# Mutating a nanobody against a viral histone-like protein

The target is a viral histone-like protein from Bacteroidota, possibly a single domain of it: MAVFYNKMQRKNPSKPAEPAKWYPVLRRVEMMKEKDVAHHISDETTLNPKEAEMAISQLKKVLIAALLNGQSVQLGDWGTFHLTLSSEGVATEAEVSPAQVKKINIRFQAGKELQEAIDKAQFIEASSLSK

The starting binder is a 121-residue nanobody (VHH): QVQLVESGGGLVQAGGSLRLSCAASGYTLYDHVTGWFRQAPGKEREGVAAMNAGGPGTLYADSVKGRFTISRDKGKNTVYLQMDSLKPEDTATYYCAALPDGDRYKPEFHWGQGTQVTVSS

Backbone model:
């Protein structure tokens, strides 16, 4: 399992007089799409690909409904979905209203299971594999 | 112990095709980063194509993108390099490589012995 990266030179916008620094920047390779996810689930379970697609679709619907019902959704030690609000302030409690809300944010908090699995990855410079 | 054995090299005319194979013993290629490297005489070994473990994620050198395709057969524990529209500049010894589990910051590849590809004009 590997995390691929490129070496990139960047300036700090808060300190424009300082020399640019070099950073490791994530290199993504391909996007796995929902049908590909369903295929992988099918390969490792008794579900056929169509049954796996239906399960994914239902999961998405359950997540939406639960969040809109004011619930957080926890998937074991893997992660939790919840909402937050972004809003402007007002001077007094009496002035508080939903009109202050600029955005409802959808948040995900990785759990121990997910974070520990990702932390085991080896780092490989992408150019070492594909110059 | 891990062994990687390349095959499918040979002599081909420019514009032709070859398919390289790499069979593994001692571990499962699908679970590891695998790739193809090449080395022409008097030049450094360079990465040609690679796949990440467990998925379709691929990387290609710009010089071969659109002409070469890396793939795997999980059931045969084999990785392939399909080489189309071959050019004389593709002439090199081609090496299969795999990354076993190991140090997070100091990856060390295991290498095959190589197979010669010669493209005549």
């Amino acid at each position: 399992m590997a995390v691929f990266y490129n070496k990139m030179q960047r300036k700090n916008p808060s300190k424009p007089a300082e020399p640019a620094k070099w950073y490791p920047v994530l290199r993504r390779v391909e996007m796995m799409k929902e049908k590909d996810v369903a295929h992988h689930i099918s390969d490792e379970t008794t579900l056929n690909p169509k049954e796996a697609e239906m399960a994914i679709s239902q999961l998405k619907k359950v997540l939406i409904a639960a969040l809109l019902n004011g619930q957080s959704v926890q998937l074991g030690d893997w992660g939790t979905f919840h909402l937050t609000l972004s809003s402007e302030g007002v001077a007094t409690e009496a002035e508080v209203s939903p009109a202050q809300v600029k955005k409802i944010n959808i948040r995900f908090q990785a759990g121990k299971e997910l974070q520990e699995a990702i932390d085991k990855a080896q780092f490989i410079e992408a150019s070492s594999l594909s110059k | 112990q891990v062994q990687l054995v390349e095959s499918g090299g040979g002599l081909v005319q420019a514009g032709g095709s070859l398919r390289l194979s790499c069979a593994a013993s001692g571990y499962t290629l699908y679970d590891h980063v695998t790739g193809w490297f090449r080395q022409a005489p008097g030049k450094e070994r360079e990465g040609v194509a690679a796949m990440n473990a467990g998925g379709p994620g691929t990387l290609y050198a710009d010089s071969v993108k659109g002409r070469f395709t890396i793939s795997r057969d999980k059931g045969k524990n084999t990785v392939y390099l399909q080489m189309d529209s071959l050019k004389p500049e593709d002439t090199a010894t081609y090496y299969c490589a795999a990354l076993p589990d190991g140090d997070r910051y100091k990856p060390e590849f295991h290498w095959g012995q190589g197979t010669q590809v010669t493209v005549s004009s």

The binder initially covers the target's C-terminal stretch from D119 to K131, its N-terminal strand, and nearby R27, V29 and E44. Numbering is sequential along each chain and follows no antibody scheme. All structures and binding outcomes here are computer predictions, not measurements. Each round mutates the parent, the best design so far, and is compared with it.

## 1. F109H

Binder F109, in CDR3, packs against target L129. Histidine here is expected to reduce affinity, and the parent is retained. The variant has no reliable pose, but a smaller, more polar ring is probably a poorer partner for leucine.

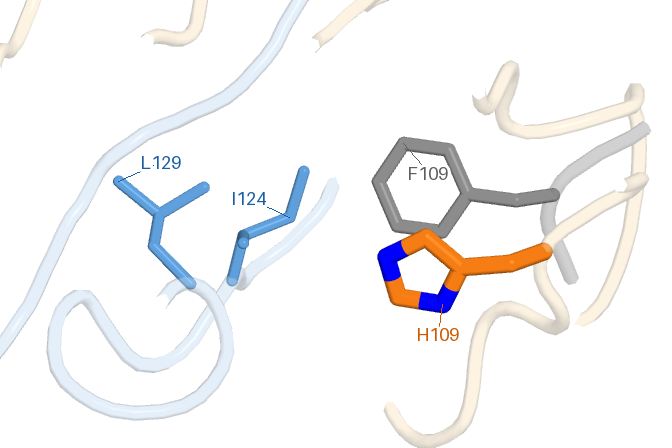
F109H near target I124 and L129, with the old side chain gray, the new one orange and target residues blue. These views use one predicted model apiece and draw its polar contacts as dashes; the text goes by what most predictions agree on, which may be fewer bonds.

## 2. R104K

In CDR3, R104 hydrogen-bonds to the backbone of target D119 and A121, pairs backbones with F123, and packs against D119 and F123. The lysine variant is predicted to bind about equally well and is not adopted. It keeps the D119 and F123 bonds but loses the A121 bond, while binder Y30 gains one to target H40. Another long, positive side chain apparently suffices.

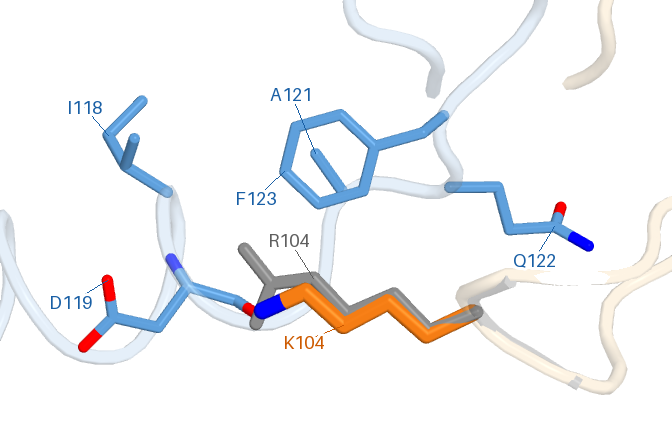
R104K beside target D119, A121 and F123.

## 3. A50G + L59E

Both positions are in CDR2: A50 touches target L129, and L59 lies against target F4, R27, V29, A126 and L129. The pair is inferior by the score and is dropped. No dependable pose emerges. Removing a methyl group and placing charge in a largely hydrophobic patch could each be responsible.

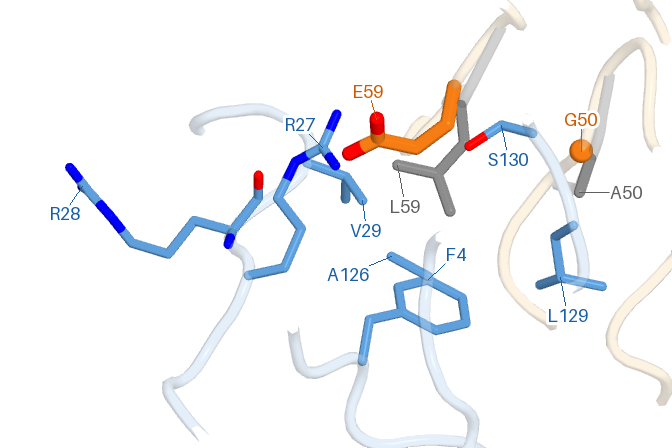
L59E and A50G laid onto the parent's pose, near target F4, R27, V29, A126 and L129.

## 4. G102R

G102, in CDR3, only grazes target Q122. Arginine is expected to hurt, so glycine stays. With the pose uncertain, contacts cannot explain the result, though the loop may need a small or flexible residue here.

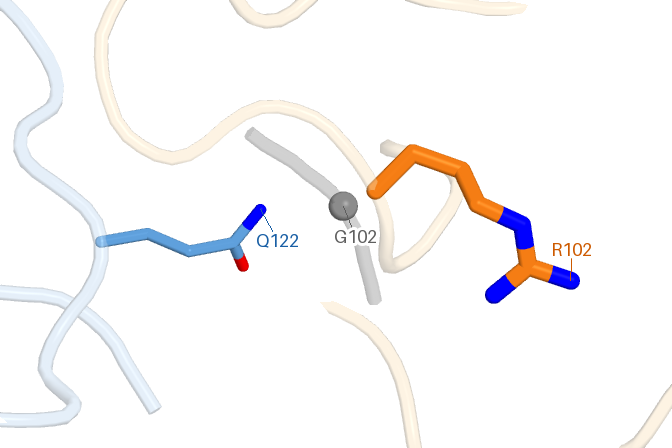
G102R beside target Q122.

## 5. P100S

The backbone of CDR3 residue P100 hydrogen-bonds to target Q122. Serine is expected to enhance affinity, and this variant becomes the parent. The bond persists, and binder D103 adds another from its backbone to Q122. Binder V33 and A61 gain contact with target F4 and K131, respectively, while N52 loses its bond to target A2. Removing the proline ring may let CDR3 settle better along the target strand.

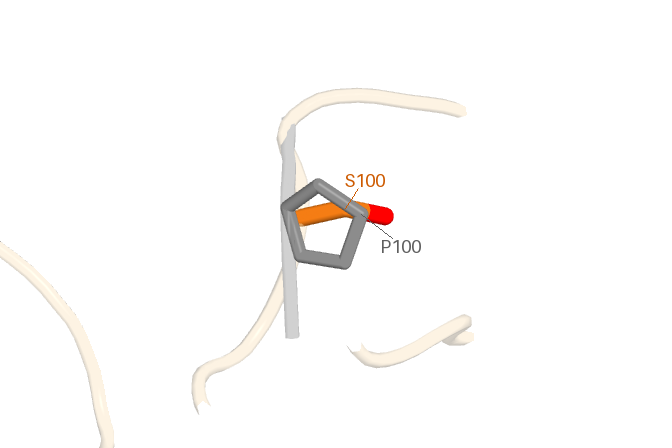
P100S, with no target residue close enough to be drawn.

## 6. G55S + F109L

G55, in CDR2, brushes target M32, and F109 rests on target L129. The double mutant is predicted to bind far worse and is discarded. It cannot be placed with confidence. Lost glycine flexibility or lost aromatic packing may contribute, but the two are not separated.

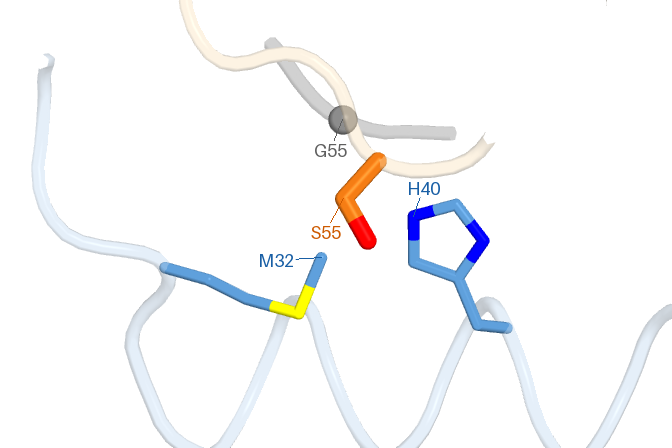
G55S near target M32 and H40.

## 7. G54D

G54, in CDR2, makes a backbone hydrogen bond to target H40. Aspartate is expected to reduce affinity sharply, leaving the parent unchanged. The pose is unreliable, but a negative charge may be unwelcome beside a target helix that carries D36 and E44.

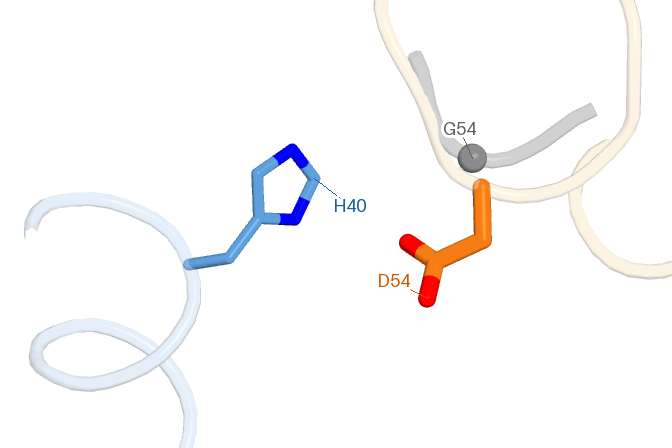
G54D beside target H40.

## 8. T28N + P56F

T28, in CDR1, has no consistent target contact, while P56, in CDR2, touches target E30. Together the mutations are expected to help, and both pass into the new parent. N28 still makes no stable contact, but F56 packs against target M32 and H40. Binder N52 also touches target M1 and regains its bond to the A2 backbone. The ring's added packing is a plausible cause, although neither mutation is tested alone.

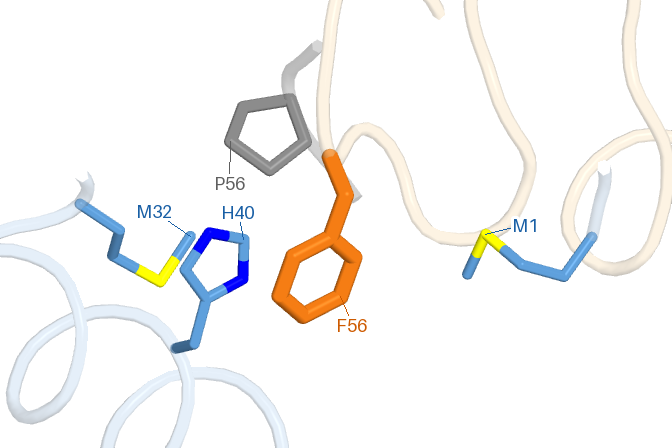
P56F near target M1, M32 and H40, with the old binder laid onto the new pose.

## 9. Y105W

CDR3 residue Y105 packs against target F123. The tryptophan variant is inferior by the score and is set aside. W105 still meets F123, but binder G47 and A61 lose target K131, and F109 loses target L129. The larger ring may shift the binder away from the target's tail.

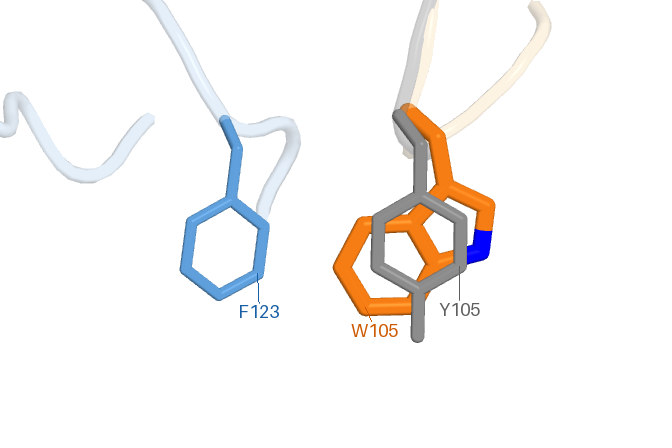
Y105W beside target F123.

## 10. G102M + R104Y

G102 lies at the edge of target Q122, while R104 bonds to and packs against target D119, A121 and F123. This combination is expected to hurt greatly and is not kept. No credible pose results. Crowding at 102, as suspected for arginine, and loss of the flexible positive side chain at 104 are both possible causes.

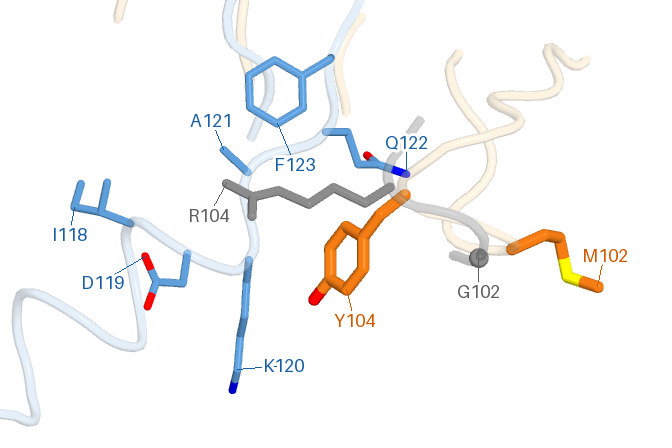
R104Y and G102M along target I118 to F123.

## 11. F109Y

Tyrosine adds a hydroxyl to the F109 ring that contacts target L129. The variant is predicted to bind worse, so phenylalanine remains. Y109 leaves L129 and only skims target I124, and binder G47 and A61 lose target K131. As with histidine, a polar group seems to suit this hydrophobic spot poorly.

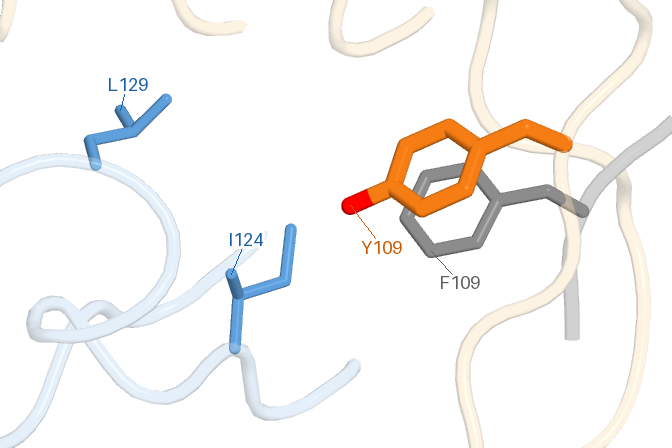
F109Y near target I124 and L129.

## 12. D103T

D103, in CDR3, hydrogen-bonds through its backbone to target Q122. Threonine is far inferior by the score and is rejected. T103 loses that bond and hardly reaches Q122. Binder G47 switches its backbone pairing from target K131 to L129, while F37 and A61 lose target L129 and S130, respectively. Since the original bond uses the backbone, aspartate may act by shaping the loop.

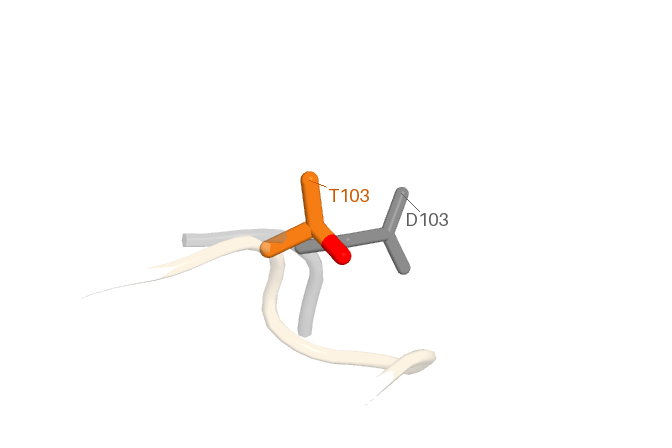
D103T, with no target residue near enough to be shown.

## 13. A50Y + L99P

A50 contacts target L129, and L99, in CDR3, packs against target Q122 and I124. The pair is expected to reduce affinity, and the parent stands. Y50 packs against target F4, I124 and L129 and hydrogen-bonds to S128, but P99 retains only Q122. Binder R104 gains contact with Q122, while G47, N52 and L59 lose target K131, F4 and A126, respectively. Tyrosine may displace its neighbours or proline may distort CDR3, outweighing the added contacts.

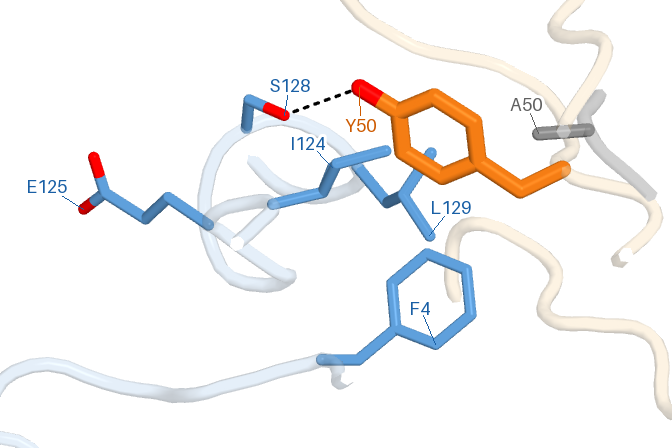
A50Y among target F4, I124, S128 and L129.

## 14. R104T

The R104 side chain reaches the backbone of target D119 and A121, while its own backbone pairs with F123. The threonine variant is predicted to bind much worse and is abandoned. T104 keeps only the F123 contacts; binder D103 also loses its bond to target Q122, and A61 loses target S130 and K131. A short, neutral side chain probably cannot anchor this helix end.

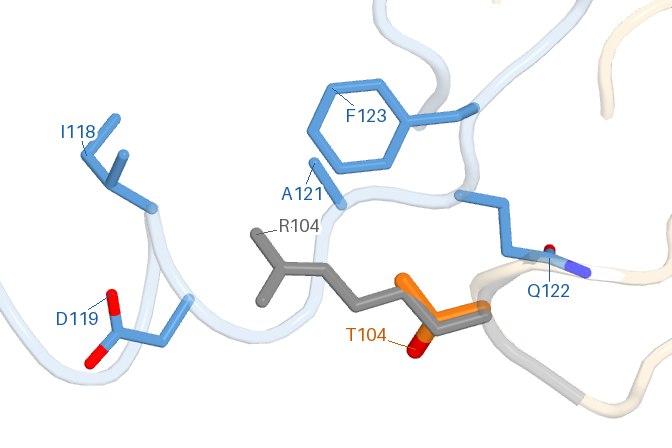
R104T near target D119, A121 and F123.

## 15. R104K

Lysine is tried again, now in a parent whose R104 bonds to and packs against target D119, A121 and F123. Predicted affinity is essentially unchanged, and arginine is retained. K104 preserves the D119 and F123 bonds and packs against A121 and F123. The contrast with threonine suggests that reach and positive charge matter more than the second bond to the helix end.

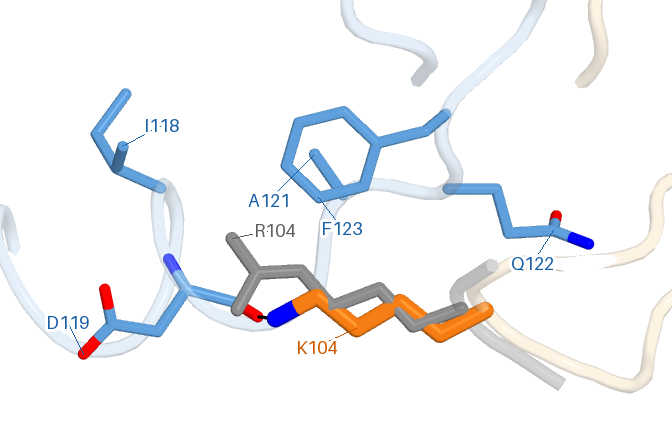
R104K alongside target I118, D119, A121, Q122 and F123.

## 16. G54L

In the current parent, G54 makes only slight contact with target H40. Leucine is expected to enhance affinity and is carried forward. L54 packs against target M32, binder F56 trades target H40 for E30 and D36, and binder T58 gains a backbone bond to E30. N52 loses its contacts with target M1 and A2. Given the aspartate result, this position appears to accept bulk that is hydrophobic and can cover methionine.

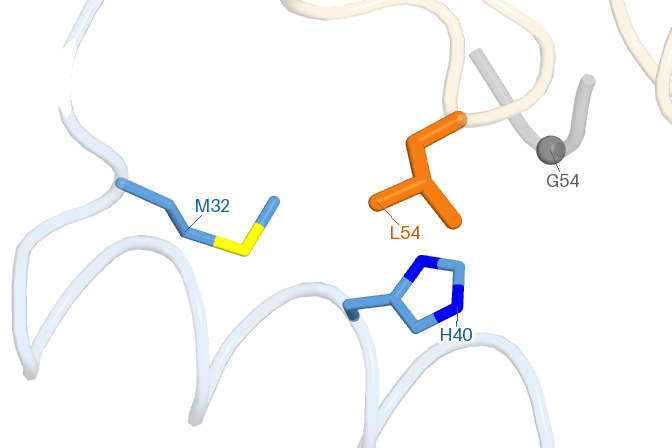
G54L near target M32 and H40.

## Final design and target preferences

The best design overall carries T28N + G54L + P56F + P100S: QVQLVESGGGLVQAGGSLRLSCAASGYNLYDHVTGWFRQAPGKEREGVAAMNALGFGTLYADSVKGRFTISRDKGKNTVYLQMDSLKPEDTATYYCAALSDGDRYKPEFHWGQGTQVTVSS

It is predicted to bind far better than the starting nanobody, with moderate confidence in the modelled interface.

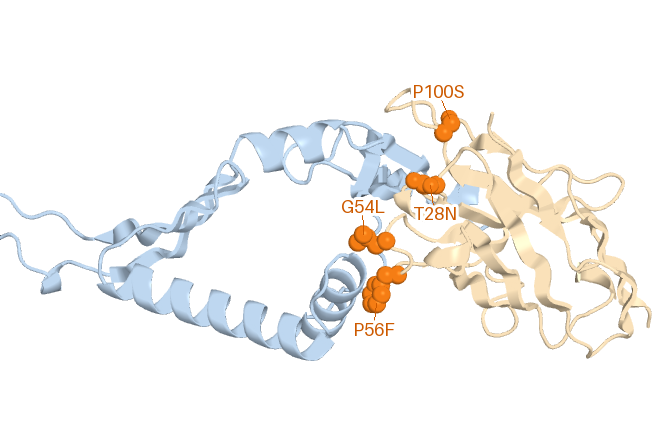
The final complex, with the target pale blue, the binder pale orange and the mutated side chains as orange spheres.

The predictions favor a CDR3 that follows the target's Q122 to I124 strand, with backbone bonds from binder S100, D103 and R104. Position 104 suits arginine or lysine, long enough to reach the target D119 backbone. Serine is preferred to proline at 100, aspartate to threonine at 103, and tyrosine to tryptophan at 105.

Hydrophobic packing carries much of the remaining interface. Binder V33, L99 and P107 cover target I124, while F37, A50, L59 and F109 surround target L129. In CDR2, the favored design places leucine at 54 and phenylalanine at 56 against target M32. Binder G47 pairs backbones with target K131, and K74 forms a salt bridge with target E44, though neither position is varied.

The predictions argue against polar rings at 109, aspartate at 54, arginine at 102 and threonine at 104. Mutations at 50, 55, 59 and 99 fare poorly only as parts of pairs, so their individual effects remain open. Several disfavored variants loosen the hold on target K131, suggesting that new contacts should not come at the expense of the target's tail.